The target is a LexA repressor DNA-binding domain-containing protein from an uncultured Polaribacter species, and the sequence used may be just one domain of it.

Target sequence: MKKFNLTKKQLKLFNFIKKYIDENNMAPSYEEMKVGTGVSSKCLIFVKINQLQERGWIEKLPGKSRSIIIKV

The starting binder is an antibody Fv with a heavy chain (HC) and a light chain (LC), each numbered sequentially.

Starting binder: VH: QVQLVQSGSELKKPGASVKVSCKASGYTFTDSLTNWVRQAPGQGLEWMGWIMAKYGEATYAQGFTGRFVFSLDTSVSTAYLQISSLKAEDTAVYYCARIRLRDYSSSYNGFRMDVWGQGTTVTVSS VL: DIQMTQSPSTLSASVGDRVTITCRASQSINNWVAWYQQKPGKAPKLLIYKASTLQSGVPSRFSGSGSGTEFTLTISSLQPDDFATYYCQQGFDESITFGQGTKLEIK

A model of the two together, with the target as the first chain:
């Protein structure tokens, strides 16, 4: 599967998600992502998650908490 | 049909305020970003930022973090741009435009503005 | 912010000509460029997104190409209705930017 380049802020979020999953064996919540990356709002997290998925780095289930999967 | 309809043109004096409306129809307002774009006379397009209806939260472009306030009323699917302490340099056409955040028909969309309002001319003169 | 630089600033051409407008990004942006057409007194209209995907309802004489940092909009056979200003826009960064515009004048 082809991956597209991320912005620096998107890459920071991706790395947080990857580390969180590696350490906890579950996906982070949106609030955990906001706090862990220092992003000012869940709105900005939502936009970044959509871009990570569109760019081929993750998948998620619509409306389902903790559903993020890292794409290999 | 999907459309954005903006309020009418405004003539203002310096120091006044203006509030431009942008009413959305034909799509789920909460699944999108409503952007504001400024175009001064004879000039190019300038992105001012966006507001996400889902969270009611605005993001402002650099240079638009002061006198410019985005808001919305989800009960009537309407976004607003308010400009306070108007200056002559605020004379421009102001557009609203939609970016969709969910598009199952396309895999690699990037941010693009697929629907635009007709524009609202704000003229600030003494 | 990512700078988008268009060339030329103004272009004069005749009906039937092939016209090419170029947009350069200050960094690699994948293929996430959108092109817009704006006629005097009207709102911009989306023509092309993802560098080369034609928006629904746009005539096939419009095409786009490019990836990375350099992108082109081509009109294969210029029509009178194509008199307008054209803008590129990067859709890569959450801090959206437009090119400065290219005014296409028909002789």
């Amino acid at each position: 599967m082809k991956k597209f380049n991320l912005t620096k802020k998107q890459l920071k979020l991706f790395n947080f998600i990857k580390k969180y999953i590696d350490e906890n064996n579950m996906a982070p919540s949106y609030e955990e992502m906001k706090v862990g990356t220092g992003v000012s709002s869940k709105c900005l997290i939502f936009v970044k998650i959509n871009q990570l998925q569109e760019r081929g780095w993750i998948e998620k289930l619509p409306g389902k908490s903790r559903s993020i999967i890292i794409k290999v | 049909q999907v459309q954005l309809v903006q309020s009418g043109s405004e003539l203002k004096k310096p120091g006044a305020s203006v509030k431009v409306s942008c009413k959305a129809s034909g799509y789920t307002f909460t699944d999108s970003l409503t952007n504001w774009v400024r175009q001064a006379p004879g000039q190019g397009l300038e992105w001012m930022g966006w507001i996400m209806a889902k969270y009611g939260e605005a993001t402002y472009a650099q240079g638009f973090t002061g006198r410019f306030v985005f808001s919305l009323d989800t009960s009537v699917s309407t976004a607003y741009l308010q400009i306070s302490s108007l200056k002559a340099e605020d004379t421009a056409v102001y557009y609203c435009a939609r970016i969709r955040l969910r598009d199952y028909s396309s895999s690699y969309n990037g941010f693009r503005m697929d629907v635009w309002g007709q524009g609202t001319t704000v003229t600030v003169s003494s | 912010d990512i700078q988008m630089t268009q060339s030329p600033s103004t272009l004069s051409a005749s009906v039937g000509d092939r016209v090419t407008i170029t947009c350069r990004a200050s960094q690699s942006i994948n293929n996430w460029v959108a092109w817009y057409q704006q006629k005097p007194g009207k709102a911009p209209k989306l023509l092309i997104y993802k560098a080369s995907t034609l928006q629904s309802g746009v005539p096939s004489r419009f095409s786009g190409s490019g990836s990375g940092t350099e992108f082109t909009l081509t009109i294969s056979s210029l029509q009178p209705d194509d008199f307008a200003t054209y803008y590129c826009q990067q859709g890569f960064d959450e801090s959206i930017t437009f090119g400065q515009g290219t005014k296409l004048e028909i002789k």

The site centres on the target's largely helical stretch from Lys42 to Arg55, with loop residues such as Phe4, Asn5 and Lys60 at its edges. Binder residues carry an HC or LC label, and target residues carry none. Each candidate is built on, and compared with, the best design so far, called the parent. All structures and outcomes here come from a predictive model and may not reflect real binding.

## Candidate 1: HC 55

With HC p.Tyr55Phe, the modelled complex seems more tightly bound. This CDR-H2 ring rests against Lys42, Cys43 and Phe46 both before and after, while LC Asn30 loses touch with Phe4. The swap removes only a hydroxyl, which may have been unwelcome on this largely nonpolar patch. The candidate becomes the parent.

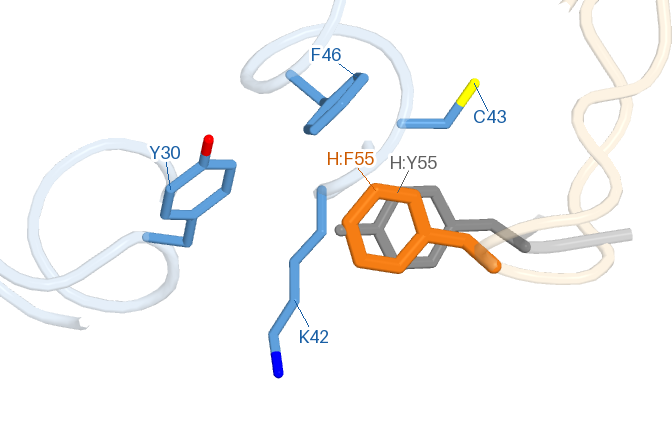
HC p.Tyr55Phe near Tyr30, Lys42, Cys43 and Phe46, with the old side chain gray, the new one orange and target residues blue. Each close-up shows one of several predicted models, with close polar atoms joined by dashes; only those that persist from model to model count as bonds in the text.

## Candidate 2: HC 52

The HC p.Met52Phe variant shows essentially unchanged predicted binding. In CDR-H2, phenylalanine covers Cys43 and Phe46 as methionine did, and HC Tyr104 gains contact with Pro62. Either large hydrophobic side chain appears to serve. The parent stays.

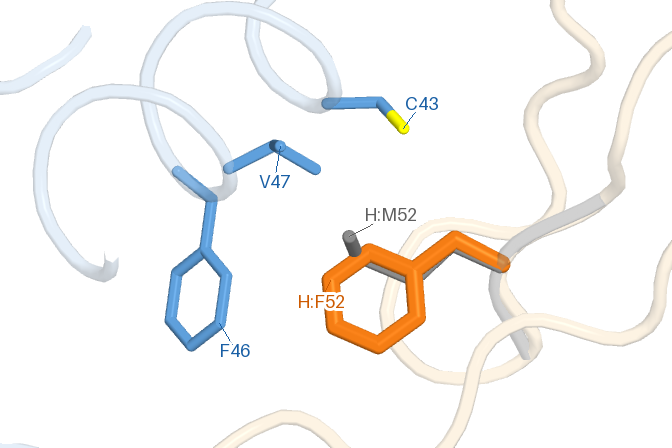
HC p.Met52Phe beside Cys43, Phe46 and Val47.

## Candidate 3: LC 30

If LC p.Asn30Tyr is introduced, binding is expected to weaken. The CDR-L1 asparagine lies against Asn5 and hydrogen-bonds to its side chain and backbone. The variant cannot be placed reliably, so its contacts are unknown, but a bulky ring probably cannot reproduce the small amide's bonds. The swap is dropped.

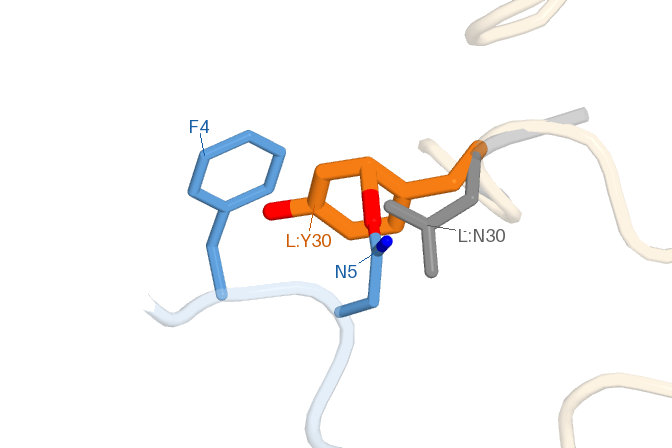
LC p.Asn30Tyr with Phe4 and Asn5.

## Candidate 4: HC 108

The complex with the HC p.Tyr108Lys variant is predicted to hold less tightly than the parent's. In the parent, this CDR-H3 residue makes a backbone hydrogen bond to Glu54. Lysine could in principle pair with that acid, but the model finds no dependable arrangement, leaving the cause unclear. The parent is retained.

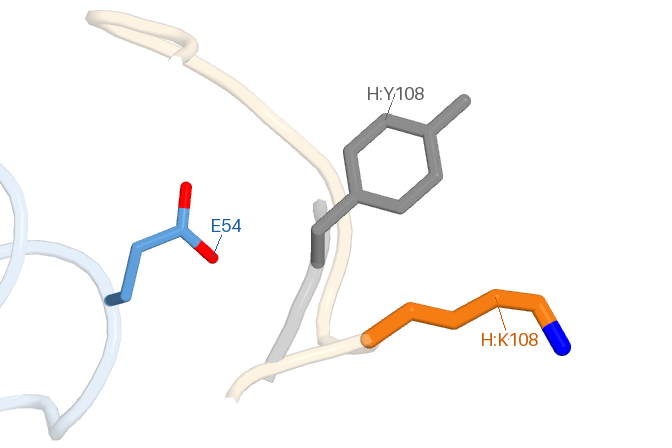
HC p.Tyr108Lys near Glu54.

## Candidate 5: HC 108 and 109

HC p.Tyr108Gly/p.Asn109Asp is predicted to enhance affinity over the parent. Both original residues make backbone hydrogen bonds to Glu54. Afterwards, HC Gly108 bonds to it backbone to backbone, while HC Asp109 only grazes it. Glycine's flexibility may help the loop settle, though neither swap can be credited separately. Both are carried forward.

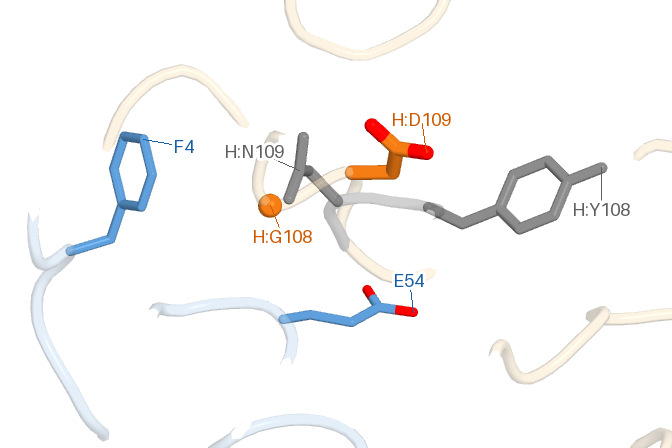
HC p.Tyr108Gly/p.Asn109Asp near Phe4 and Glu54, with the old binder laid onto the new pose.

## Candidate 6: HC 103

With HC p.Asp103Glu, the modelled complex seems about as tightly bound. This CDR-H3 position keeps its backbone hydrogen bond to Gln53 and gives up contact with Pro62. The charge is conserved and the bond uses the main chain, which may be why the extra length matters little. The aspartate stays.

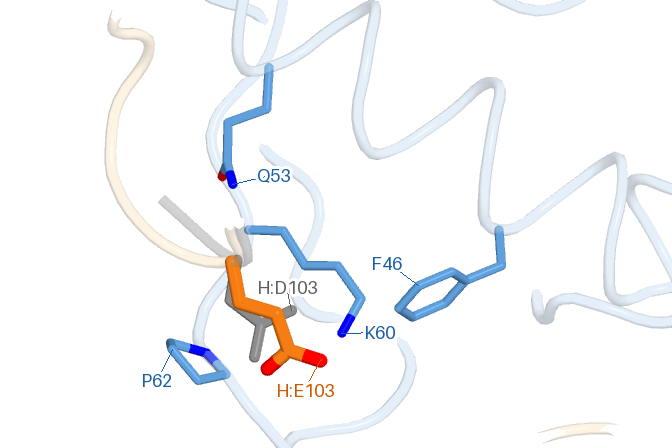
HC p.Asp103Glu among Phe46, Gln53, Lys60 and Pro62.

## Candidate 7: LC 91

The LC p.Gly91Tyr variant shows reduced predicted binding. The CDR-L3 glycine only brushes Arg55, whereas the tyrosine makes a backbone hydrogen bond to it. HC Gly110 and LC Trp32 gain contact with Glu54, and LC Asp93 with Gln51. However, HC Gly108 loses its Glu54 bond, and LC Phe92 stops packing against Asn5 and Arg55. Accommodating the ring here may cost more than it returns. The parent stands.

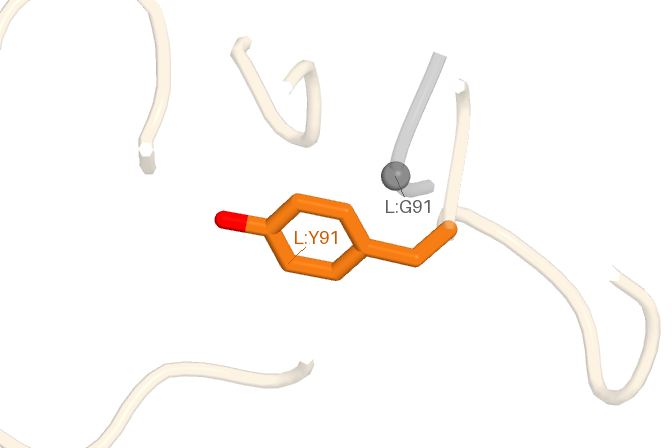
LC p.Gly91Tyr, with no target residue close enough to be drawn.

## Candidate 8: HC 57

If HC p.Glu57Asn is introduced, binding is expected to weaken. The CDR-H2 glutamate hydrogen-bonds to Ser41 and the Cys43 backbone. Asparagine still touches Cys43 but makes neither bond, and LC Glu94 slips off Val47. The shorter, neutral side chain probably lacks the reach or accepting strength needed. The glutamate is kept.

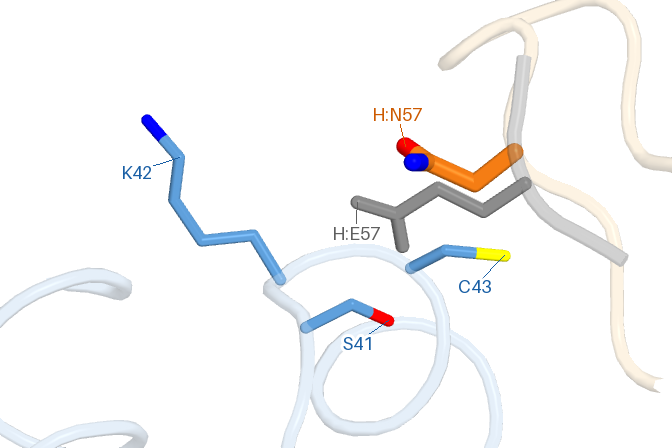
HC p.Glu57Asn beside Ser41, Lys42 and Cys43.

## Candidate 9: HC 52 and 107, LC 32

The complex with the HC p.Met52Phe/p.Ser107Leu and LC p.Trp32Ser variant is predicted to hold more tightly than the parent's. HC Phe52 preserves the packing on Cys43 and Phe46. In CDR-H3, HC Ser107 only skims Phe4 and Glu54, while leucine finds a hydrophobic partner in Met1. In CDR-L1, LC Trp32 lies against Phe4 and Arg55, whereas serine just grazes Arg55.

Elsewhere, LC Glu94 reaches Gln10, while the bonds from HC Gly108 to Glu54 and from LC Asn30 to the Asn5 side chain disappear. HC p.Met52Phe was neutral alone, so the gain may come from the other swaps or the combination. All three are carried forward.

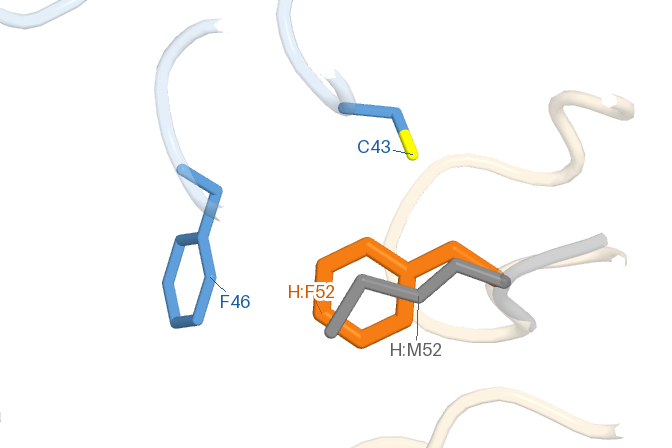
The HC p.Met52Phe swap beside Cys43 and Phe46.

## Candidate 10: LC 92

LC p.Phe92Leu is predicted to reduce affinity sharply relative to the parent. The CDR-L3 phenylalanine packs against Thr7 and Arg55, with a backbone hydrogen bond to the latter. Leucine keeps Thr7 but leaves Arg55, bonding through backbone to Gln51 instead. LC Asn30 loses Asn5, and LC Glu94 loses its Gln10 bond while gaining Leu44. A flat ring suits packing against arginine and may steady the neighbouring contacts. The swap is discarded.

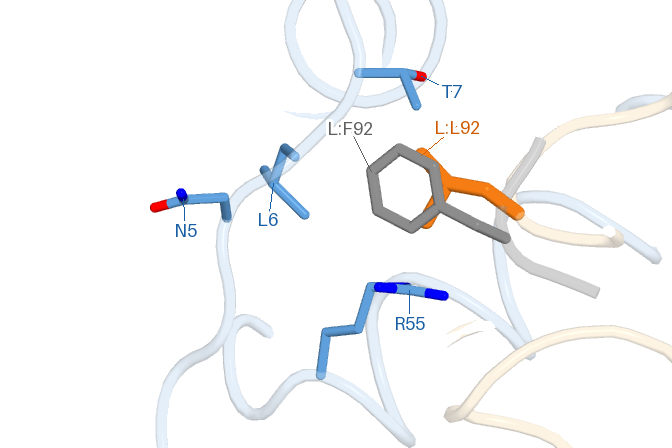
LC p.Phe92Leu with Asn5, Leu6, Thr7 and Arg55.

## Candidate 11: HC 52 and 109

With HC p.Phe52Val/p.Asp109His, the modelled complex seems far more loosely bound. In the parent, HC Phe52 covers Cys43 and Phe46, and HC Asp109 hardly meets Glu54. No trustworthy pose emerges for the variant. Valine may be too short for a patch that methionine and phenylalanine both reach, but the histidine could equally be responsible. Neither is kept.

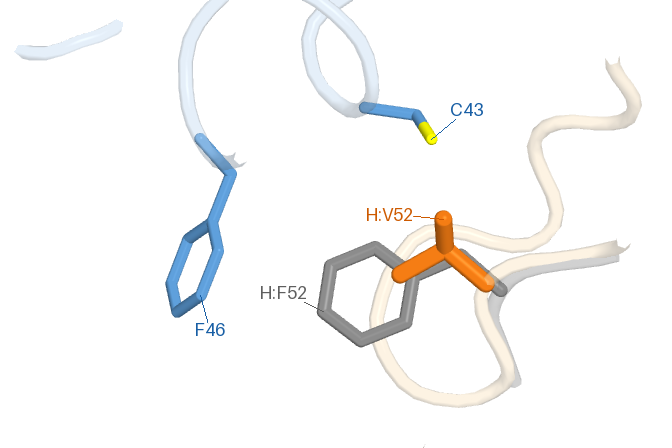
The HC p.Phe52Val swap near Cys43 and Phe46, with the variant laid onto the earlier design's pose.

## Candidate 12: HC 55 and LC 92

The variant carrying HC p.Phe55Tyr and LC p.Phe92His shows reduced predicted binding. HC Tyr55 keeps the same partners, Lys42, Cys43 and Phe46. LC His92 retains Thr7 and the backbone bond to Arg55, but trades packing against that arginine for hydrogen bonding. LC Asn31 gains Phe4. The first swap undoes an earlier gain, so histidine's own effect is uncertain. The parent remains.

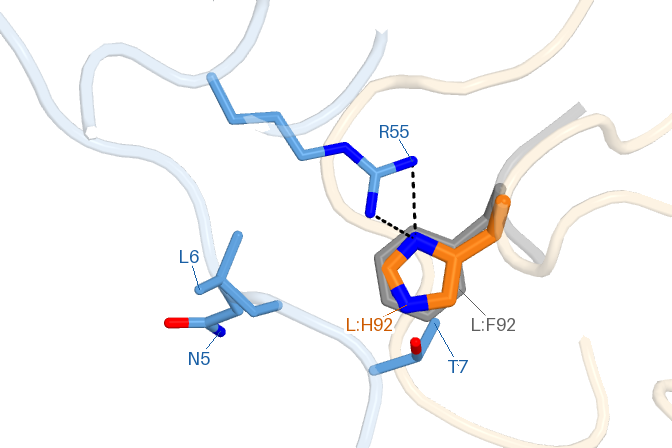
The LC p.Phe92His swap with Asn5, Leu6, Thr7 and Arg55.

## Candidate 13: LC 91

If LC p.Gly91Tyr is introduced into the current parent, binding is expected to improve. Tyrosine, like glycine, only brushes Gln51 and Arg55, but LC Ser32 now hydrogen-bonds to Arg55, suggesting an indirect benefit. The same swap fared worse in candidate 7. Replacing LC Trp32 may since have made room for the ring, although two HC positions changed too. This candidate becomes the parent.

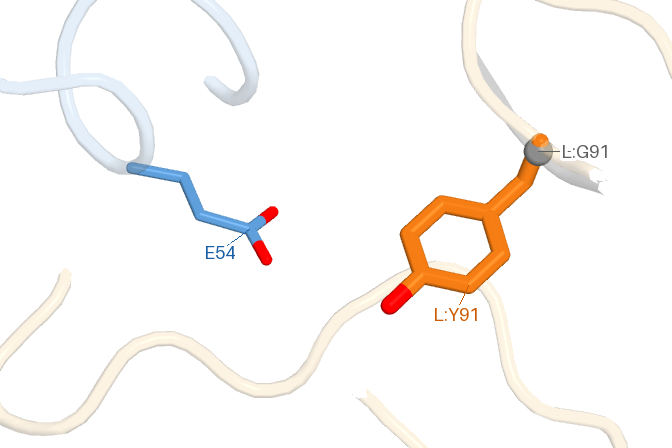
LC p.Gly91Tyr near Glu54.

## Candidate 14: LC 30

The complex with the LC p.Asn30Pro variant is predicted to hold much less tightly than the parent's. The asparagine sits against Phe4 and Asn5 and bonds to the Asn5 backbone, while the variant has no credible placement. Proline cannot donate a hydrogen bond and may also distort CDR-L1. The asparagine stays.

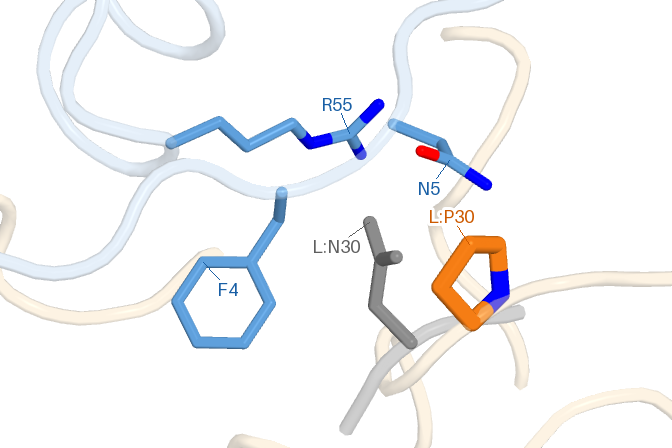
LC p.Asn30Pro with Phe4, Asn5 and Arg55.

## Candidate 15: HC 105

HC p.Ser105Thr is predicted to reduce affinity relative to the parent. Both residues make the same backbone hydrogen bond from CDR-H3 to Gln53, so the contacts do not explain the loss. The serine is retained.

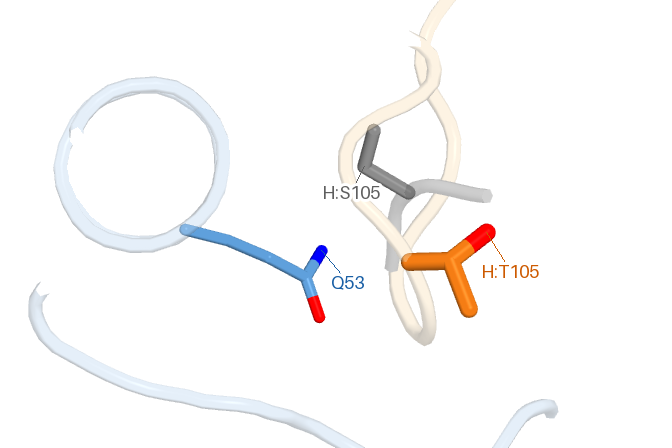
HC p.Ser105Thr beside Gln53.

## The resulting design

The best design is candidate 13, carrying HC p.Met52Phe/p.Tyr55Phe/p.Ser107Leu/p.Tyr108Gly/p.Asn109Asp and LC p.Trp32Ser/p.Gly91Tyr. It is predicted to bind far better than the starting antibody, with moderate confidence in the modelled interface.

Final binder: VH: QVQLVQSGSELKKPGASVKVSCKASGYTFTDSLTNWVRQAPGQGLEWMGWIFAKFGEATYAQGFTGRFVFSLDTSVSTAYLQISSLKAEDTAVYYCARIRLRDYSSLGDGFRMDVWGQGTTVTVSS VL: DIQMTQSPSTLSASVGDRVTITCRASQSINNSVAWYQQKPGKAPKLLIYKASTLQSGVPSRFSGSGSGTEFTLTISSLQPDDFATYYCQQYFDESITFGQGTKLEIK

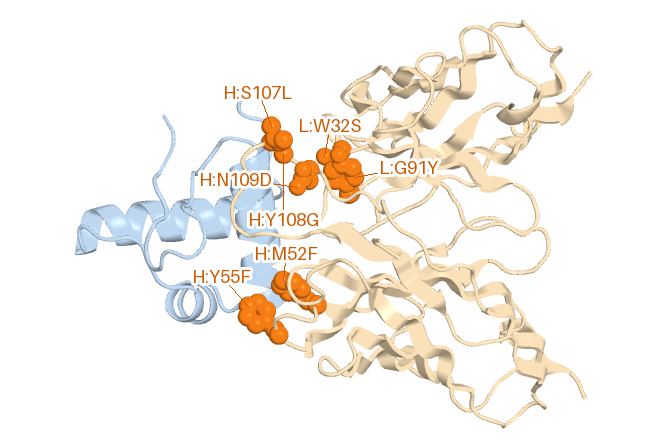
The whole final complex, with the target pale blue, the binder pale orange and side chains that differ from the start as orange spheres.

## What this target wants

The predictions favor large nonpolar side chains over Cys43 and Phe46: methionine or phenylalanine at HC 52, and phenylalanine at HC 55. Beside them, glutamate at HC 57 supplies hydrogen bonds to Ser41 and Cys43.

CDR-H3 holds Asn50, Gln53 and Glu54 through backbone bonds, with serine preferred to threonine at HC 105. Either acid is tolerated at HC 103, where the final aspartate forms a salt bridge with Lys60. HC Leu101, HC Phe111 and the LC Glu94 salt bridge to Lys48 also contribute contacts, but are untested.

On the light chain, the predictions favor asparagine at LC 30 against Asn5 and phenylalanine at LC 92 against Thr7 and Arg55. Tyrosine at LC 91 helps only in the later background, which includes LC Ser32.

They argue against tyrosine or proline at LC 30, leucine at LC 92, asparagine at HC 57, lysine at HC 108, and valine at HC 52 combined with histidine at HC 109.